# Reshaping a minibinder for bacterial thioredoxin

A tryptophan sits just ahead of the catalytic cysteines of bacterial thioredoxin, a protein that reduces disulfide bonds. It marks one side of the site approached here by a 63-residue minibinder. The structures and effects that follow are computational: a prediction, not an assay, decides each outcome.

Target sequence: MPIADAIVTCPHCGAKNRLGTPPAGQVPVCGACKQPLPWLVEAKAGLSSELSASVPVLVDFWAEWCGPCRMVAPVLEEIARDYAGKIKIVKLNVDHHPLASSAYSVSSIPTLMLFKNGQPVDRIVGALPKGALLQRLMPHLSPKN

Starting binder sequence: MLVIIDLRNKKLYVFMEGELIEIFRDVEELTEKNGRLFVRTKEGQAAAFNTRDKDVEFLIIDQ

Co-folded model of the target and the binder:
């Protein structure tokens, strides 16, 4: 049986939304108020299916045993909220997806890779504080709402 | 991947395909355990490198 999509609370109106795959070229929006939703997903079938988005895709390569990786997770949740409609964030567990990590030469974690139009445009090795991470990402992102 | 560890200047450099992609400055922790090299800087940058990955070379300089 397929696992249900994540449930996301709209930060604008409070409605609960099932975070499914949006139509091609679209971003997830709240069913009630139509505002963009935070777009943060866990890769389930690998990475390639997650890279097809009309906005930049930030991939977080992580593992449960990685202490520094735990510092990144809350920062990514904040960025997903602050840049709703402007970024897709994908968490990829390297122990569950070894082929994806080897395909992108990920030999340290956390590693964050930013993709635009399916192509890597930056690689960030290591966990960074939110301000420093945003400085690396901002050249590739539209201004937040 | 080539990881150069500069012990004197407390820096760690990450190169991929000959290009410098990351610098860890003011390294405060550098610990190898269970096939992983953990690095942490004064400013809070941190990572774990796989020391058993055949595609990663480590070089230590102490000049």

The target's tryptophan, W65, lies in a loop beside C66, just before the helical P68. Nearby are a loop running through S107, S108 and I109, and a strand carrying R123 and V125 that leads into A127 and L128. The binder lays its sixth strand along this surface, with A46, A48 and N50 making backbone hydrogen bonds to target A127, I109 and S107, respectively. Each round alters the parent sequence, meaning the best design so far.

Round 1. Once F to T at position 24 and F to G at position 49 are introduced, the predicted interaction with the target weakens sharply. In the parent, binder F24 on the third strand and F49 on the sixth both rest against target V125, and F49 also touches S108. The variant cannot be placed on the target with confidence. Removing both rings probably strips the hydrophobic cover from V125, and glycine may also loosen the strand, but the two effects cannot be separated. The parent stays.

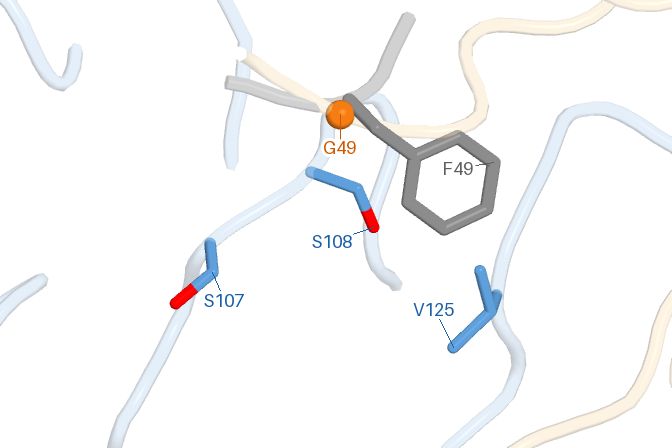
F to G at position 49, laid onto the parent's pose near S107, S108 and V125, with the old side chain gray, the new one orange and target residues blue. Only one of the repeated predictions is pictured each time, with dashes for its possible hydrogen bonds; the discussion ignores those that don't recur across predictions.

Round 2. Bearing E to Q at position 22, the binder is predicted to bind the target less strongly. Binder E22, on the third strand, lies against target V125, hydrogen-bonds to its backbone and forms a salt bridge with R136 on a target helix. Glutamine keeps the V125 contacts but has no charge to pair with R136. Since the two side chains are so alike in shape, the missing salt bridge is the likely cost. E22 is retained.

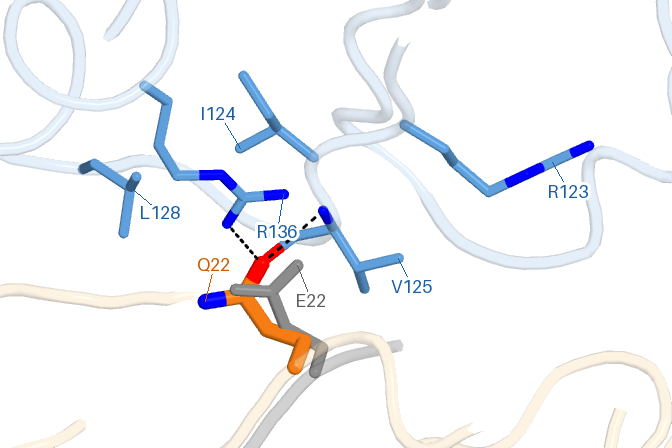
E to Q at position 22, with target R123, V125, L128 and R136.

Round 3. Against the target, the form with A to Q at position 46 is predicted to perform worse than the parent sequence. Like the alanine it replaces, binder Q46 touches target P68 and pairs its backbone with A127, so the contacts do not explain the decline. One possibility is that a long polar side chain fits poorly beside the proline ring, where a methyl group is enough. Alanine stays.

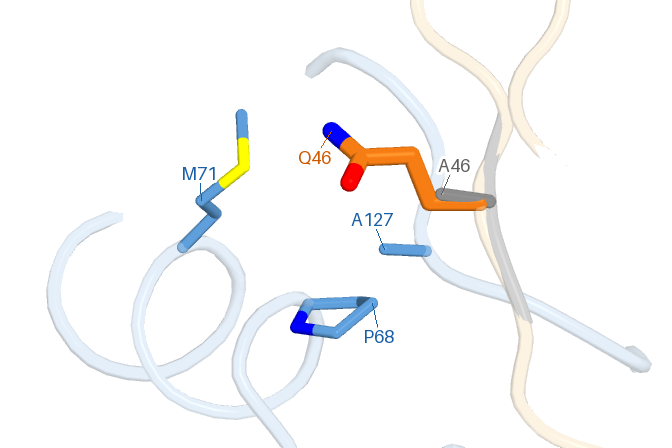
A to Q at position 46, with target P68, M71 and A127.

Round 4. Once D to Y at position 53 is introduced, the modelled interaction weakens greatly. Binder D53 sits in the loop after the sixth strand and hydrogen-bonds to target S107. With tyrosine there, the prediction settles on no reliable binding arrangement. A short carboxylate suits a serine partner and often stabilizes a turn, and a bulky ring may fail at either job. The substitution is dropped.

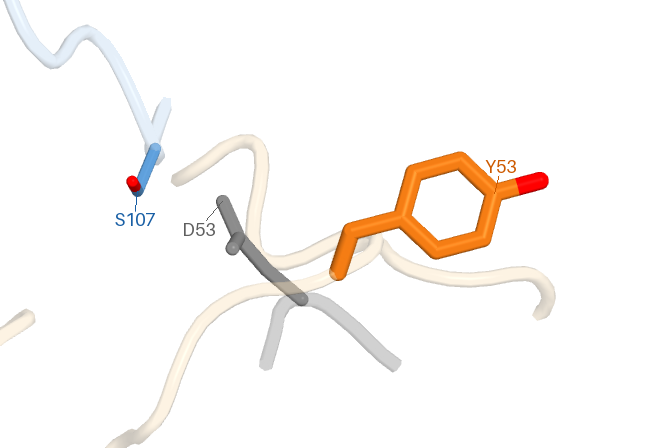
D to Y at position 53, laid onto the parent's pose beside target S107.

Round 5. Bearing R to W at position 36, the binder is expected to bind the target more strongly. On the binder's fifth strand, R36 touches only target W65, whereas W36 reaches both W65 and I109. Binder A48 loses its own contact with W65. A broad, rigid indole plausibly covers this aromatic and aliphatic patch better than a flexible charged chain does. The variant becomes the parent sequence.

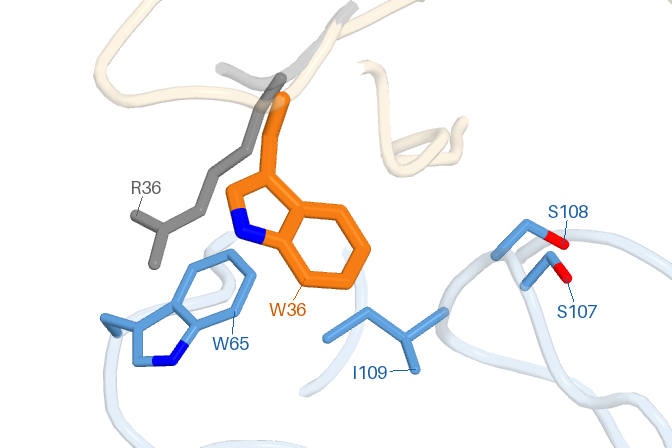
R to W at position 36, with target W65, S107, S108 and I109.

Round 6. Against the target, the form with Q to F at position 45 is predicted to fall short of the parent. Binder Q45, on the sixth strand, leans on target L128, and phenylalanine extends that contact to P129. Elsewhere, however, binder E22 loses its hydrogen bond to the V125 backbone. The ring may gain its extra surface by disturbing a more useful neighboring interaction, a reminder to inspect the whole interface after a local change. Q45 is kept.

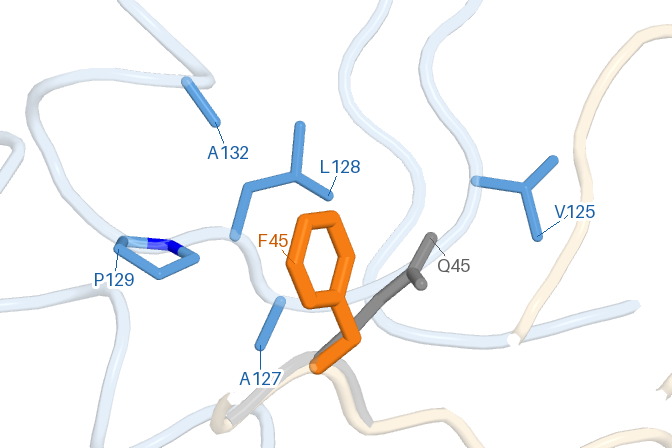
Q to F at position 45, with target V125, A127, L128 and P129.

Round 7. Once E to R at position 22 and A to M at position 48 are introduced, the predicted interaction persists essentially unaltered. Binder R22 gives up the R136 salt bridge and the packing against V125, but hydrogen-bonds to the backbones of V125 and A127 and touches L128. M48 keeps the backbone bond to I109 and reaches target W65, C66 and P68. Meanwhile binder F24, F38 and Q45 slip off V125, W65 and L128, respectively. Gains and losses may cancel, though neither substitution can be judged alone. Neither is carried forward.

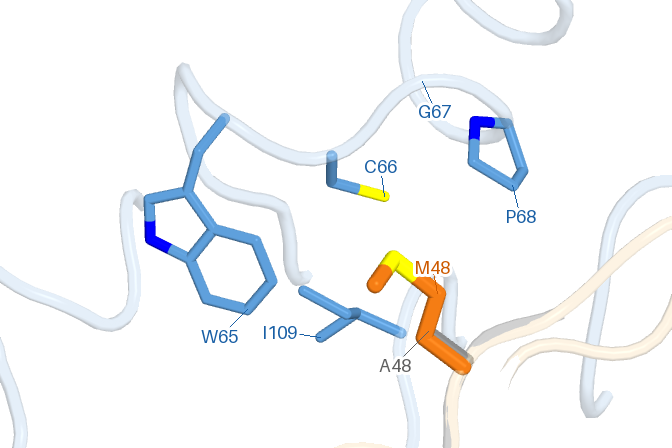
A to M at position 48, with target W65, C66, P68 and I109.

Round 8. Bearing A to H at position 48, the binder attaches more strongly to the target in the prediction. The parent's A48 contributes only its backbone bond to target I109. Histidine preserves that bond and sets its ring against W65, C66 and P68. Binder W36 loses touch with I109, and F38 with W65, yet the balance is favorable, which suggests that alanine leaves useful space unfilled beside the catalytic cysteine. H48 joins W36 in the parent sequence.

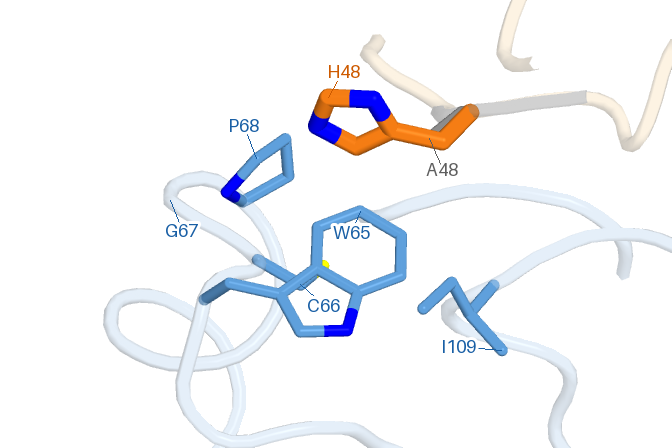
A to H at position 48, with target W65, C66, P68 and I109.

Round 9. Against the target, the form with E to Q at position 22, now built on the updated parent, has poorer predicted binding. Binder Q22 keeps the V125 contacts and this time also hydrogen-bonds to target R136. The neutral bond apparently does not make up for the salt bridge. Together with round 2, this suggests that a side chain of this shape serves better when negatively charged. E22 remains.

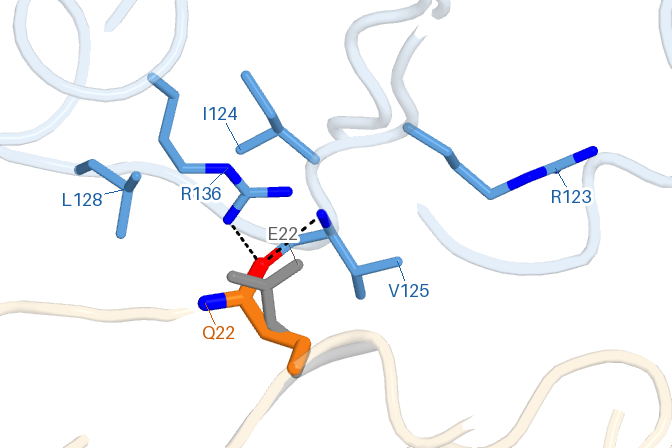
E to Q at position 22 in the updated parent, with target V125, L128 and R136.

Round 10. Once H to I at position 48 and F to L at position 49 are introduced, the computed interaction weakens. Binder I48 meets the same target residues as histidine and keeps the backbone bond. L49 still touches S108 but no longer reaches V125. That lost contact is a plausible cause and agrees with round 1, although the branched isoleucine could also fit less well. Both substitutions are discarded.

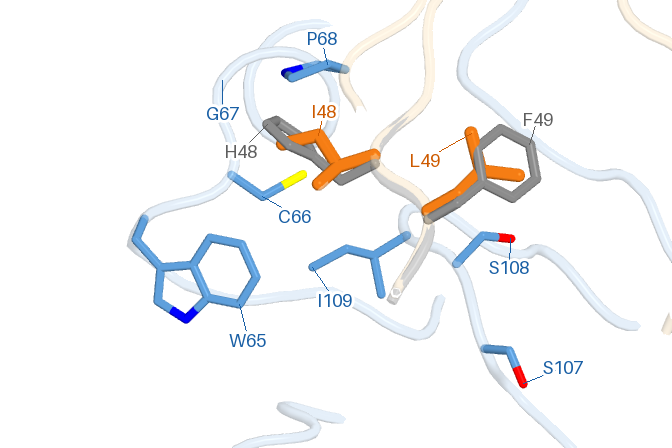
H to I at position 48 and F to L at position 49, with target W65, C66, P68, S108 and I109.

Round 11. Bearing V to L at position 56, the binder binds with about the same predicted strength. On the binder's seventh strand, V56 only grazes target S107. The longer leucine makes firmer contact, and binder D53 now also nestles against that serine. A small polar residue offers little hydrophobic surface to bury, which may be why the closer fit brings no clear benefit. The parent is unchanged.

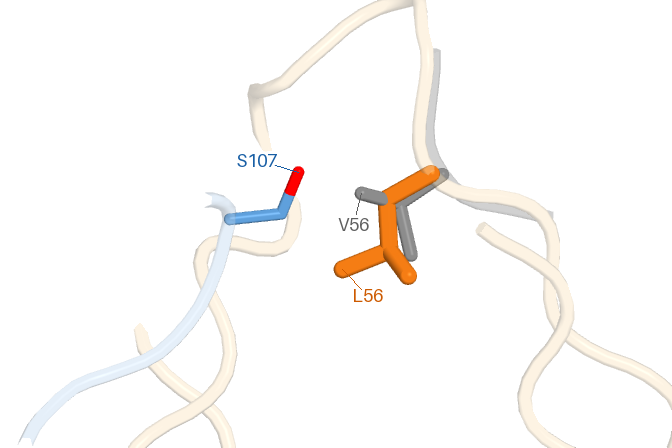
V to L at position 56, beside target S107.

Round 12. Against the target, the form with H to L at position 48 and D to G at position 62 is predicted to outperform the parent. Binder L48 retains the backbone bond and the contacts with target W65, C66 and P68, and adds packing against I109. Binder W36 also regains I109. Position 62, in the binder's tail, has no lasting target contact as either residue. Leucine's fit to a nonpolar patch is the likelier explanation, but a contribution from glycine cannot be excluded. Both substitutions enter the parent sequence.

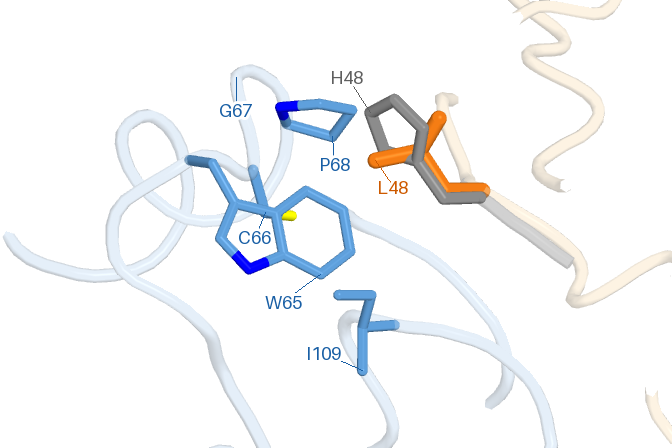
H to L at position 48, with target W65, C66, P68 and I109.

Round 13. Once A to L at position 46 and L to K at position 48 are introduced, the predicted interaction weakens drastically. In the parent, both binder residues touch target P68 and anchor the sixth strand through backbone bonds. The variant has no dependable placement on the target. Leucine may crowd position 46, in keeping with round 3, while lysine would bring a charge into nonpolar surroundings. Either could be responsible, and neither is kept.

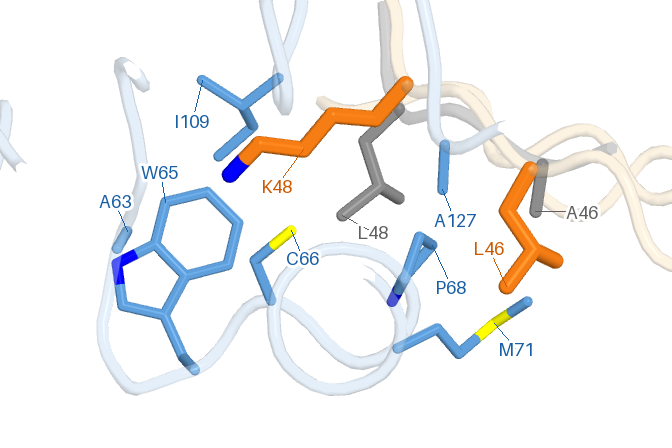
A to L at position 46 and L to K at position 48, laid onto the parent's pose near target W65, C66, P68, I109 and A127.

Round 14. Bearing Q to A at position 45 and A to Y at position 47, the binder is expected to bind far less strongly. The parent's Q45 rests on target L128, while its A47 just brushes P68, I109 and G126. No convincing complex emerges for the variant. Light contact need not mean spare room: tyrosine may wedge the binder's strand away from the target, and shortening Q45 may add to the loss. The parent stands.

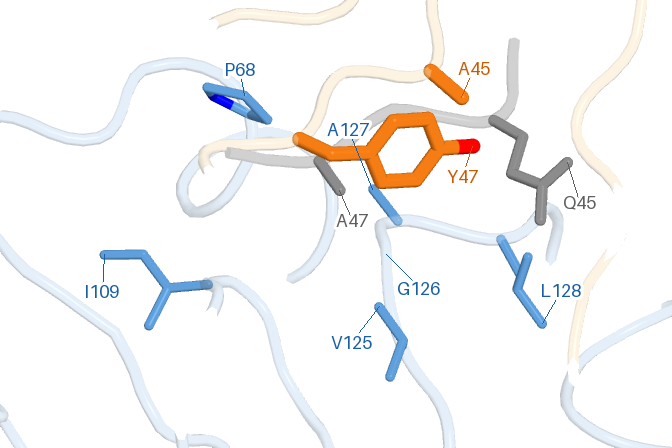
Q to A at position 45 and A to Y at position 47, laid onto the parent's pose near target P68, I109, G126 and L128.

Round 15. Against the target, the form with M to Q at position 1 is predicted to perform far worse than the parent. Binder M1, on the first strand, lies against target S107, and glutamine replaces that packing with a hydrogen bond. Across the interface, binder V14 and E22 lose their contacts with V125, including the hydrogen bond from E22 to its backbone, while I23 gains a contact there. These distant changes suggest a shift in how the binder sits, although its cause is unclear. M1 is retained.

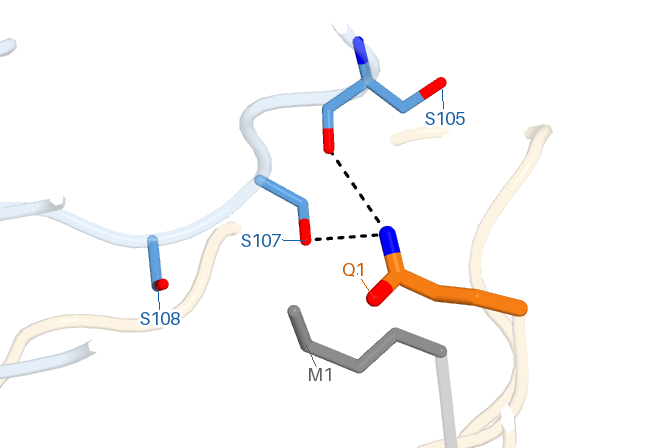
M to Q at position 1, with target S105, S107 and S108.

Round 16. Once E to A at position 22 and A to W at position 47 are introduced, the modelled interaction weakens severely, and the binder's position becomes uncertain. Alanine cannot make E22's salt bridge to target R136 or its side-chain bond to V125. Tryptophan puts a large ring where binder A47 sits close to P68, I109 and G126. The parallel with round 14 points to crowding, but neither round tests position 47 alone. Both substitutions are set aside.

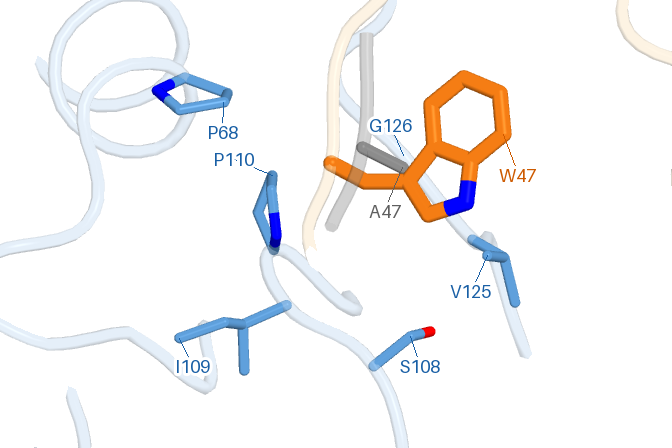
A to W at position 47, laid onto the parent's pose near target P68, I109, V125 and G126.

The best design is the one from round 12. It differs from the start by R to W at position 36, A to L at position 48 and D to G at position 62. Its interface is modelled with confidence, and its predicted binding is far better than that of the starting binder.

Final binder sequence: MLVIIDLRNKKLYVFMEGELIEIFRDVEELTEKNGWLFVRTKEGQAALFNTRDKDVEFLIIGQ

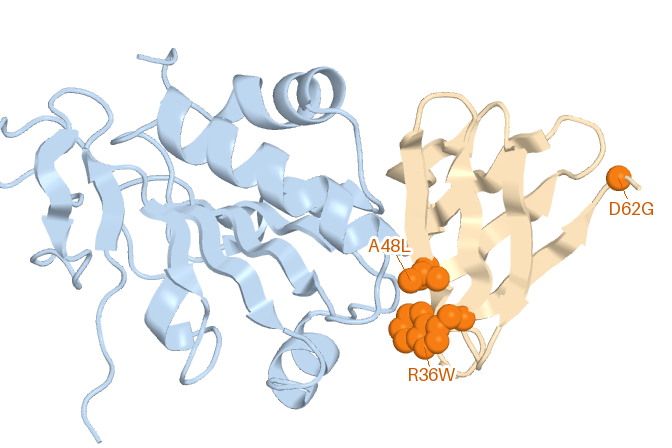
The final complex, with the target pale blue, the binder pale orange and the side chains that differ from the start shown as orange spheres.

For this target, the predictions favor a binder strand held by backbone hydrogen bonds from positions 46, 48 and 50, with fuller cover over the patch formed by target W65, C66, P68 and I109. Tryptophan at binder position 36 and a mid-sized, uncharged residue at 48 supply that cover. Histidine improves on alanine at 48, and leucine appears in the best design. Alanine is favored at 46 and, on the evidence of paired substitutions, at 47.

Around target V125, the predictions favor keeping binder F24 and F49, with E22 bonding to the target backbone and pairing with R136. Binder M1 and D53 are best left beside target S107, and Q45 beside L128. The changes to avoid are bulk at 46, 47 or 53, a phenylalanine at 45, glutamine at 1 or 22, and probably a charge at 48 or smaller residues at 24 and 49. Added contact appears to pay when it covers nonpolar target surface and leaves the binder's anchoring hydrogen bonds in place.